Scientist: The target is Ring finger protein 212B from Syngnathidae.

Target sequence: MEWFHCNKCFLRTGSKFAVSSCGHICCEACIKPQCVICGTSCSYLPITDKMKIQERVFFMDPMKLFQSRLEHITQSQIADFQRTQMQRATAYFKHKSVELEKRLKEVTQQSYQIAELKRENADLKSRNMELKQEMAELKKPLSQRRGSPGQFQTNSVQRISLPVAVASP

Starting minibinder: SRAERIRREAEEVKAELRRAVKRAMRRGEYPVENPEVYRLMRRYVNLIMDLPGESIREKYQILLAFR

Backbone model:
């Protein structure tokens, strides 16, 4: 038994039904080229299980239709809640990833700076040791200096050398 | 008018139905199996299907638009 009836005779069973182009439902006995309800000239579409789904939707039980709608809404609300929770977690970890990446760059740069300073410190320590040894040699009496007796410099000739200036780019 | 009375009552039932659905979901129940929800659903459908001047297509669109 369908939820609809012939709009003329109110029959619900015992006949095939069709819907008119003017929007009225008629049983076989009430189908006429002019609608028996409104008088409009019309064509008819049979209401069967073989109708296109787009057309058949309008002849479904309205209570079953609404129950299906309500179930869909509740399932959608559950899905939306779960999606929102996943989106919140994704946003949090994206933010933490960017923060950690920034910190990693800072630490890496500091590491390079420390390595450079360590190299400079070692060079300066080596240079200080060389200068200390040079100063200790210059404070010795001439007789104790390495190579000082018979210094290669005499009153006769002494080579003069000028520093070479190098222009770099 | 009768149309205005039906529309006003349908809006009231729709609001009650939304509240009943929320209560059922918070209790972990299937809303369509809750007797209060089912009663309100039937009353809402009956009101919408009784709207004068609306086509069957328009009435179904109203039911499908429920949020």
């Amino acid at each position: 038994m369908e939820w609809f009836h012939c709009n003329k005779c109110f029959l619900r069973t015992g006949s095939k039904f069709a819907v008119s182009s003017c929007g009225h439902i008629c049983c076989e006995a009430c189908i006429k080229p002019q609608c028996v309800i409104c008088g409009t000239s019309c064509s008819y579409l049979p209401i069967t299980d073989k109708m296109k789904i787009q057309e058949r939707v309008f002849f479904m039980d309205p209570m079953k239709l609404f129950q299906s709608r309500l179930e869909h809404i509740t399932q959608s609300q559950i899905a939306d809640f779960q999606r929102t929770q996943m989106q919140r977690a994704t946003a949090y970890f994206k933010h933490k990833s960017v923060e950690l990446e920034k910190r990693l760059k800072e630490v890496t740069q500091q590491s390079y700076q420390i390595a450079e300073l360590k190299r400079e410190n070692a060079d300066l320590k080596s240079r200080n040791m060389e200068l200390k040894q040079e100063m200790a040699e210059l404070k010795k009496p001439l007789s104790q200096r390495r190579g000082s007796p018979g210094q290669f410099q005499t009153n006769s000739v002494q080579r003069i050398s000028l520093p070479v200036a190098v222009a770099s780019p | 008018s009768r149309a205005e009375r039906i529309r006003r009552e349908a809006e009231e039932v729709k609001a009650e139905l939304r509240r009943a659905v929320k209560r059922a979901m918070r209790r972990g129940e299937y809303p369509v199996e809750n007797p209060e929800v089912y009663r309100l659903m039937r009353r809402y459908v009956n009101l919408i299907m009784d709207l004068p001047g609306e086509s069957i297509r328009e009435k179904y669109q109203i039911l499908l638009a429920f949020r």

Nothing here is measured in a lab: structures and outcomes alike are computed.

The first variant is V45→I/R57→Y/Y60→E/F66→N. Binder V45 touches target P62, M63 and F66, while R57 has no steady partner. Binder Y60 lies against target W3, F58, P62 and L65, and binder F66 against target F66, L70 and I73. Is it true that this binds more poorly than the parent, our starting design?

Colleague: Yes, predicted binding is far weaker, with no reliable placement on the target. Two buried rings become polar side chains, a plausible cause, though four simultaneous mutations leave the blame uncertain.

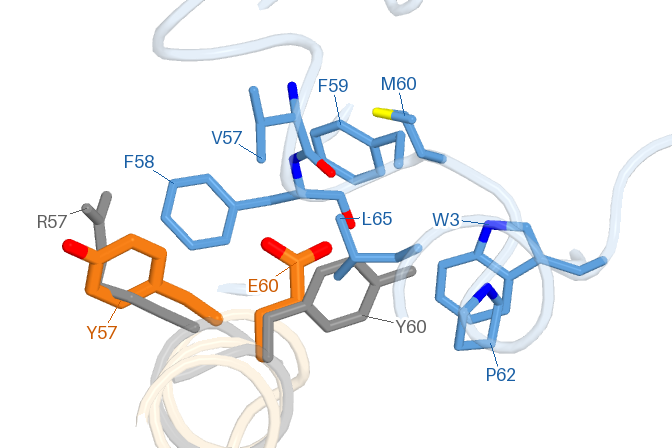
Y60→E and R57→Y overlaid on the parent's pose near target W3, F58, P62 and L65, with old side chains gray, new ones orange and target residues blue. The close-ups each come from a single predicted structure, whose polar contacts are dashed; the text counts only contacts that most of the models share.

Scientist: Assess whether A3→S/K14→S/Y60→N/R67→L damages binding. Binder A3 and K14 make no lasting contact, Y60 also hydrogen-bonds to the backbone of target M60, and binder R67 sits near the like-charged target R69.

Colleague: It does; predicted binding suffers, and the pose is uncertain. Any relief from charge repulsion may be outweighed by losing the Y60 ring.

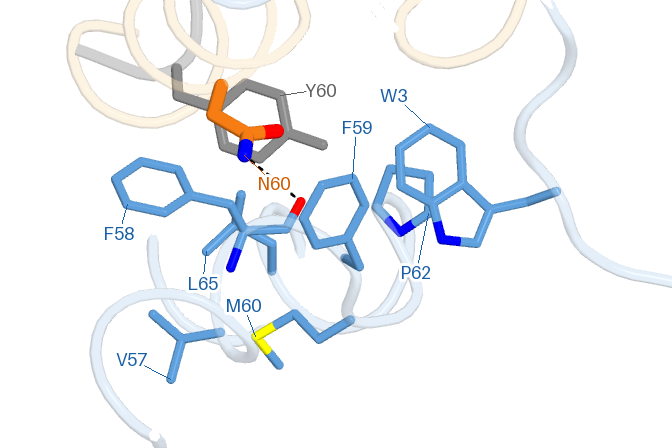
Y60→N beside target W3, F58, M60, P62 and L65.

Scientist: Rate L64→V. This binder leucine rests on target L65, and its backbone hydrogen-bonds to target R69.

Colleague: Neutral, by the prediction. Valine keeps both interactions. A backbone bond needs no particular side chain, and a shorter hydrophobic one apparently suffices here.

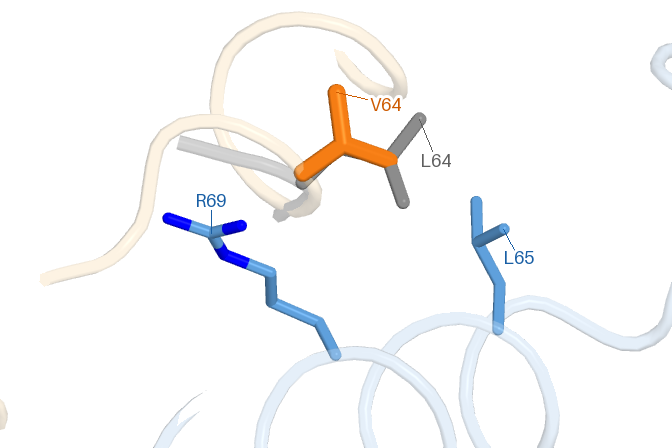
L64→V beside target L65 and R69.

Scientist: Does Y38→M reduce affinity? The tyrosine, on the binder's second helix, leans on target M63.

Colleague: No, predicted affinity seems steady. Methionine only grazes target M63 and Q67, while binder V32 picks up target Q67. The ring looks dispensable.

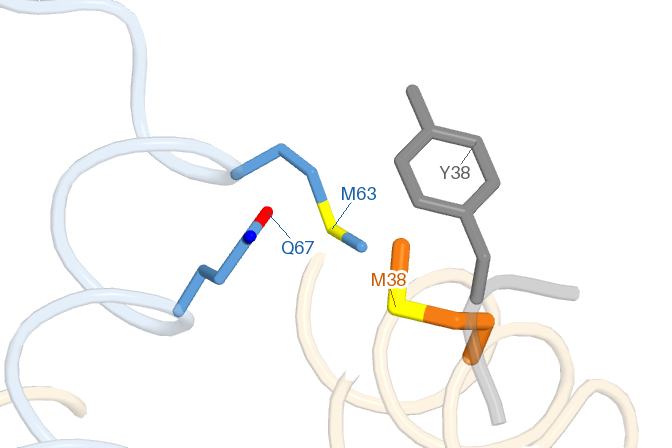
Y38→M beside target M63 and Q67.

Scientist: Verdict on V32→E/M49→L/L64→I/F66→L? Binder V32 touches target L70 and E71, and M49 touches target W3 and P62. Binder L64 and F66 cover the target helix from L65 to I73.

Colleague: Strongly detrimental in the prediction, which settles on no clear pose. Glutamate would put a negative charge beside target E71, and leucine offers less surface than phenylalanine. Either could contribute.

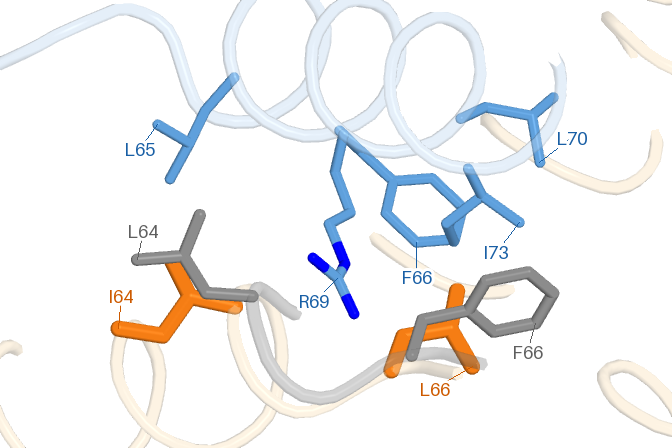
F66→L and L64→I overlaid on the parent's pose near target L65, F66, R69, L70 and I73.

Scientist: R23→E reverses a charge on the binder's first helix, at a site with no steady target contact. Am I right to suspect poorer binding?

Colleague: No, predicted binding is comparable. Glutamate finds no partner either, so the charge here probably matters little. The parent stays.

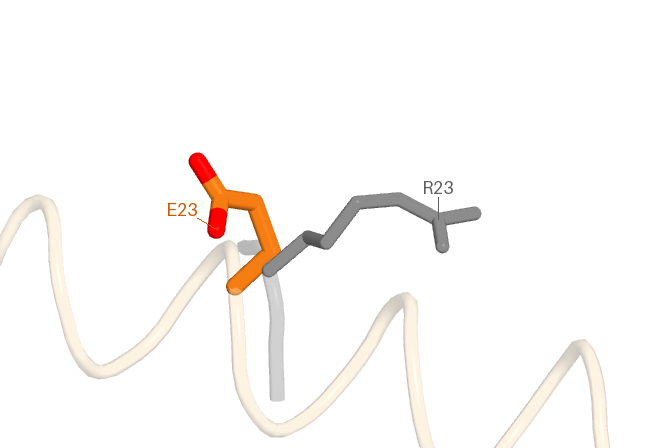
R23→E, with no target residue near enough to draw.

Scientist: Assess whether Y38→Q/M41→F/R42→A/V45→I does damage. All four binder residues touch target M63. Binder M41 also reaches target F66, Q67 and L70, and V45 reaches target P62 and F66.

Colleague: It does; modelled binding drops, without a dependable pose. Positions 41 and 45 are central, so larger side chains might crowd the target helix, but neither is tested alone.

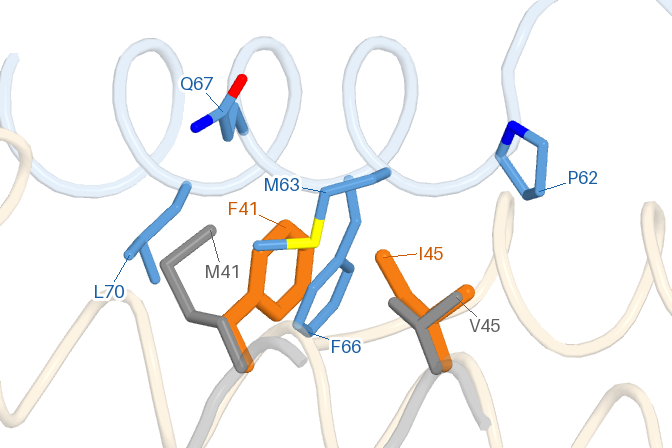
M41→F and V45→I overlaid on the parent's pose near target P62, M63, F66, Q67 and L70.

Scientist: Rate R57→F. This arginine, on the binder's third helix, has no consistent contact with the target.

Colleague: Highly beneficial, the prediction says, and this becomes the parent. Phenylalanine settles against target G23, as does binder I56, although binder Y60 loses target W3 and F58. Glycine has no side chain, so a flat ring can lie close to its backbone, which probably helps anchor the binder. The earlier tyrosine here came with other mutations that could have masked a similar benefit.

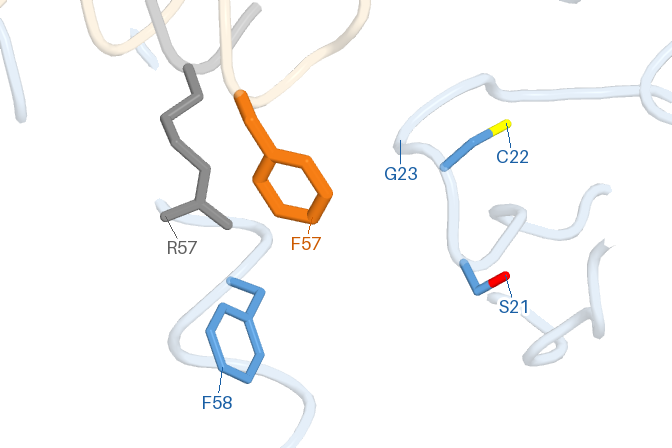
R57→F beside target S21, C22, G23 and F58.

Scientist: Does Y30→N/Y38→K/I56→Q/Y60→H reduce affinity? Binder Y30 brushes target E71, and Y38 touches target M63. Binder I56 contacts target W3 and G23, while Y60 contacts target M60, P62 and L65.

Colleague: Yes, predicted affinity falls sharply. Binder N30 has no partner and K38 only skims target M63. Binder Q56 and H60 form new hydrogen bonds to the target backbone, but Q56 leaves target G23. Binder D50 loses its salt bridge to target R12, and binder G53 and S55 let go of target H24 and G23. The new bonds apparently cannot replace that grip.

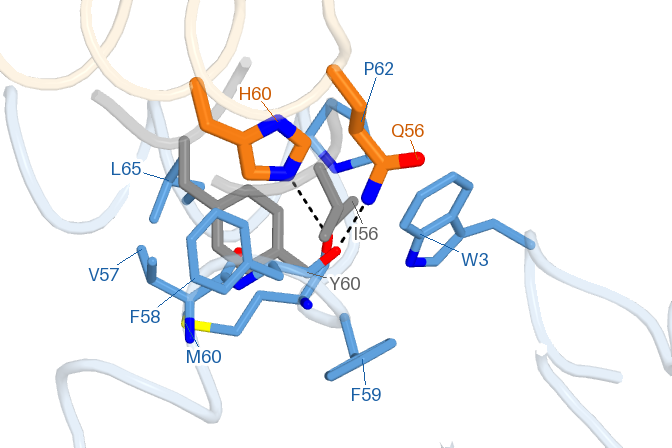
Y60→H and I56→Q beside target W3, V57, F58, M60 and L65.

Scientist: Verdict on M41→I/Y44→G/G53→N/I56→T? Binder M41 spans target M63 to L70, and Y44 touches target F66. The backbones of binder G53 and I56 bond to target H24 and G23, respectively.

Colleague: Very detrimental, as computed, with no trustworthy pose. Glycine removes a ring and tends to weaken a helix, while threonine offers target W3 less hydrophobic surface. Both contact regions may suffer.

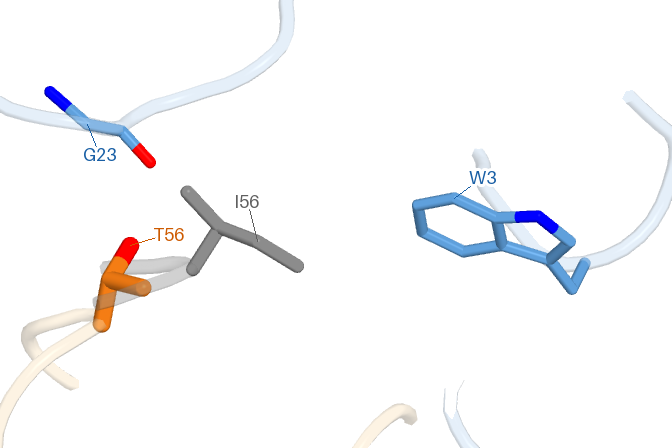
I56→T overlaid on the parent's pose near target W3 and G23.

Scientist: Next is Y38→Q/R42→Q/N46→D/M49→I, along the binder's second helix. Y38 and R42 touch target M63, N46 has no steady partner, and M49 touches target W3 and P62. Does this bind more poorly than the parent?

Colleague: No, it is predicted to bind more strongly, and all four mutations carry forward. Binder Q42 and I49 keep the old contacts, Q38 brushes target M63 and Q67, D46 stays free, and V32 gains target Q67. Isoleucine may fit more firmly than flexible methionine, but the contacts hardly explain the gain, and no single mutation earns the credit.

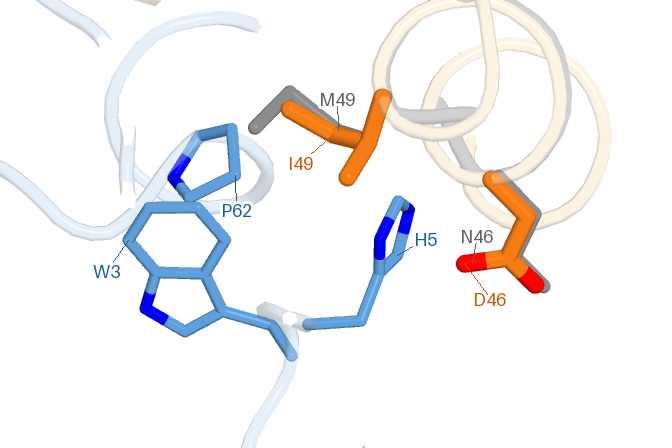
M49→I and N46→D near target W3, H5 and P62.

Scientist: Assess whether I49→L/Y60→A/F66→I/R67→Q harms binding. Binder I49 and Y60 both touch target P62, binder F66 covers target F66, L70 and I73, and binder R67 remains near target R69.

Colleague: It does; predicted binding suffers badly, and no convincing pose emerges. Removing both aromatic rings probably leaves too much of the target's hydrophobic face uncovered.

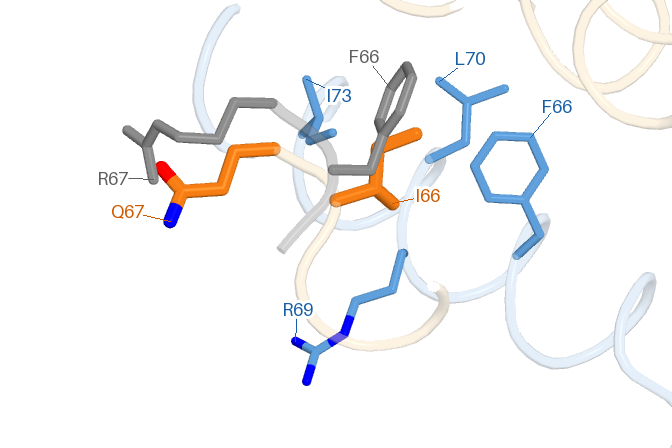
F66→I and R67→Q near target F66, R69, L70 and I73.

Scientist: Rate R18→K, on the binder's first helix, where arginine makes no regular target contact.

Colleague: Most likely neutral for predicted binding. Lysine keeps the charge and also stays clear of the target. A backbone hydrogen bond appears between binder I49 and target H5 without evident benefit, so we keep the parent.

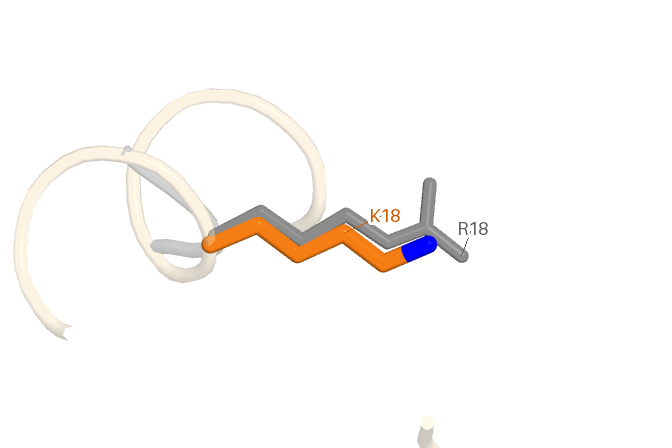
R18→K, with no target residue within drawing range.

Scientist: Does L17→Y/G28→I/P31→F/Q42→Y lower affinity? Binder L17 touches target F66, G28 grazes target F81 and Q82, P31 rests on target T74 and I78, and Q42 meets target M63.

Colleague: Yes, computed affinity drops steeply, and the placement is unreliable. Every mutation adds bulk. Glycine and proline also often set a loop's shape, so replacing them could distort this part of the binder.

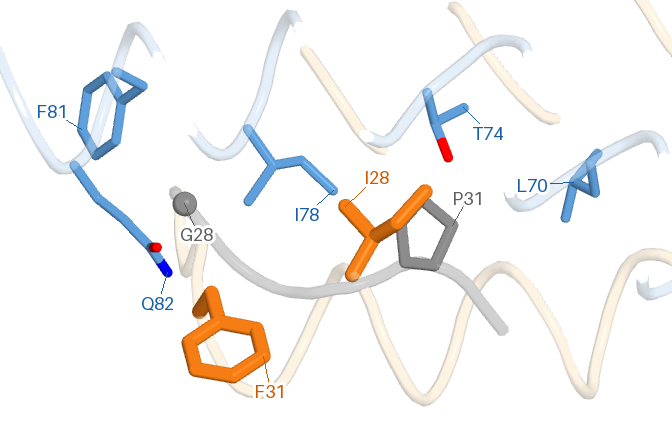
P31→F and G28→I overlaid on the parent's pose near target T74, I78, F81 and Q82.

Scientist: Verdict on Y44→W? The binder's tyrosine lies against target F66.

Colleague: Neutral, as modelled, and the parent is unchanged. Tryptophan keeps that contact, while binder L63 loses target L65 and F66. Either ring seems to serve, with no net gain from the larger one.

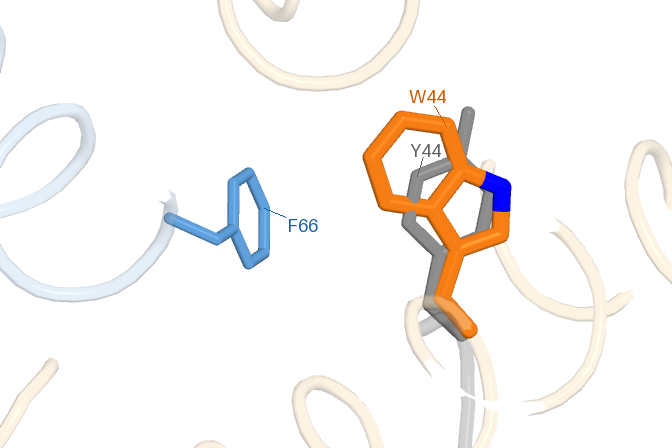
Y44→W beside target F66.

Scientist: F66→Y adds a hydroxyl near the binder's C-terminus, where the ring touches target F66, L70 and I73 and the backbone bonds to target R69. Is binding poorer?

Colleague: Yes, predicted binding is weaker. Tyrosine keeps the other contacts but loses target I73. Binder M25 and Y30 also lose target Q77 and I78, respectively, though binder L17 gains target L70 and I49 bonds to target H5. The hydroxyl probably suits this hydrophobic spot poorly and shifts the fit.

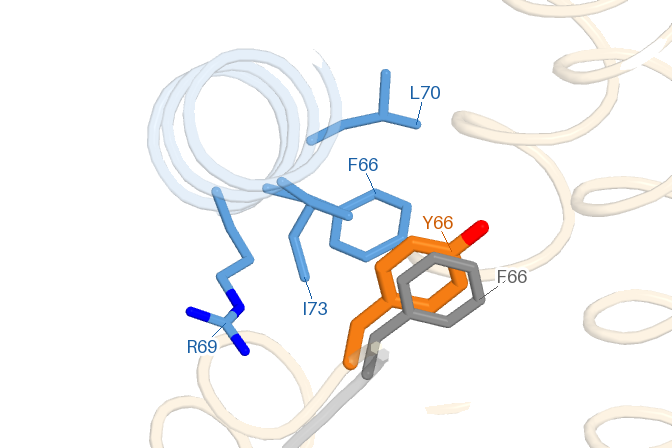
F66→Y beside target F66, R69, L70 and I73.

Scientist: Assess whether E12→R/R18→K/Q42→R/I49→M hurts binding. Binder E12 and R18 have no steady partners, Q42 touches target M63, and I49 touches target W3 and P62.

Colleague: It does; predicted binding declines. Those contacts persist and binder I56 adds target F59, so contacts offer little explanation. R18→K alone is neutral, which points toward the reversions at 42 and 49 or the charge reversal at 12.

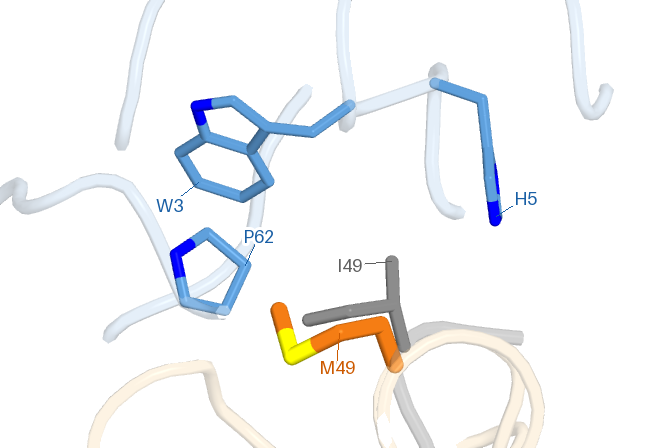
I49→M near target W3, H5 and P62.

Scientist: Rate Y30→N/Q38→Y/I56→G/R67→P. Binder Y30 now rests on target I78, Q38 skims target M63 and Q67, I56 holds target W3 and G23, and R67 neighbors target R69.

Colleague: Very harmful, the prediction suggests, with no settled pose. Glycine at 56 removes the side chain that covers target W3 and may loosen the binder's helix, though the other mutations could share responsibility.

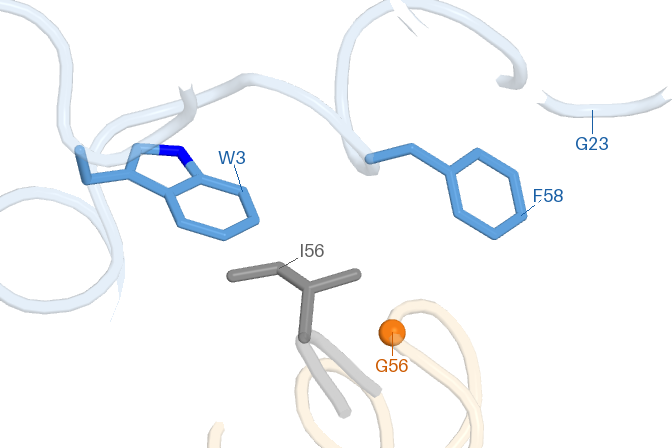
I56→G near target W3, G23 and F58.

Scientist: Which design comes out best, then?

Colleague: The one carrying Y38→Q/R42→Q/N46→D/M49→I/R57→F. It has a confidently modelled interface and far better predicted binding than the start.

Its sequence: SRAERIRREAEEVKAELRRAVKRAMRRGEYPVENPEVQRLMQRYVDLIIDLPGESIFEKYQILLAFR

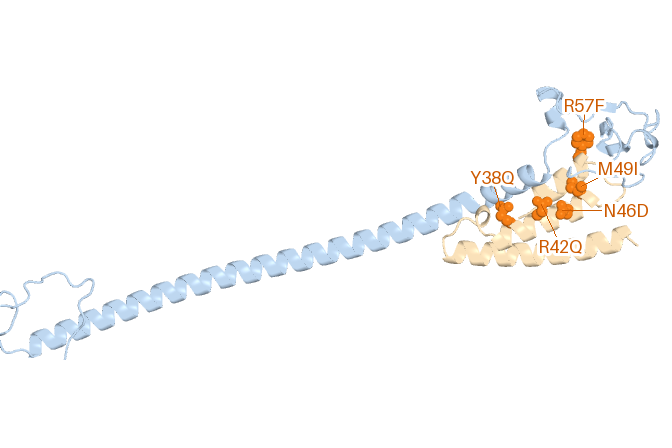
The final complex, with the target pale blue, the binder pale orange and side chains that differ from the start as orange spheres.

Scientist: What does this target want from a binder?

Colleague: The predictions favor hydrophobic cover along the target helix from P62 to I78. Binder L17, V21, M25, P31, V32, M41, V45 and Y60 supply it, along with an aromatic at 44 and a leucine or valine at 64. At binder position 66, phenylalanine is preferred even over tyrosine.

They also favor a second grip around target W3, C22 and G23, made by binder I49, I56 and especially F57, the clearest single gain. Backbone hydrogen bonds to target G23 and H24, and a salt bridge from binder D50 to target R12, complete that patch.

Binder positions 18, 23 and 38 tolerate the single changes tried. Avoid small or polar replacements at 56, 60 and 66, and be wary of extra bulk at 41, 45 or the loop around 31, remembering that most of these warnings come from combined mutations.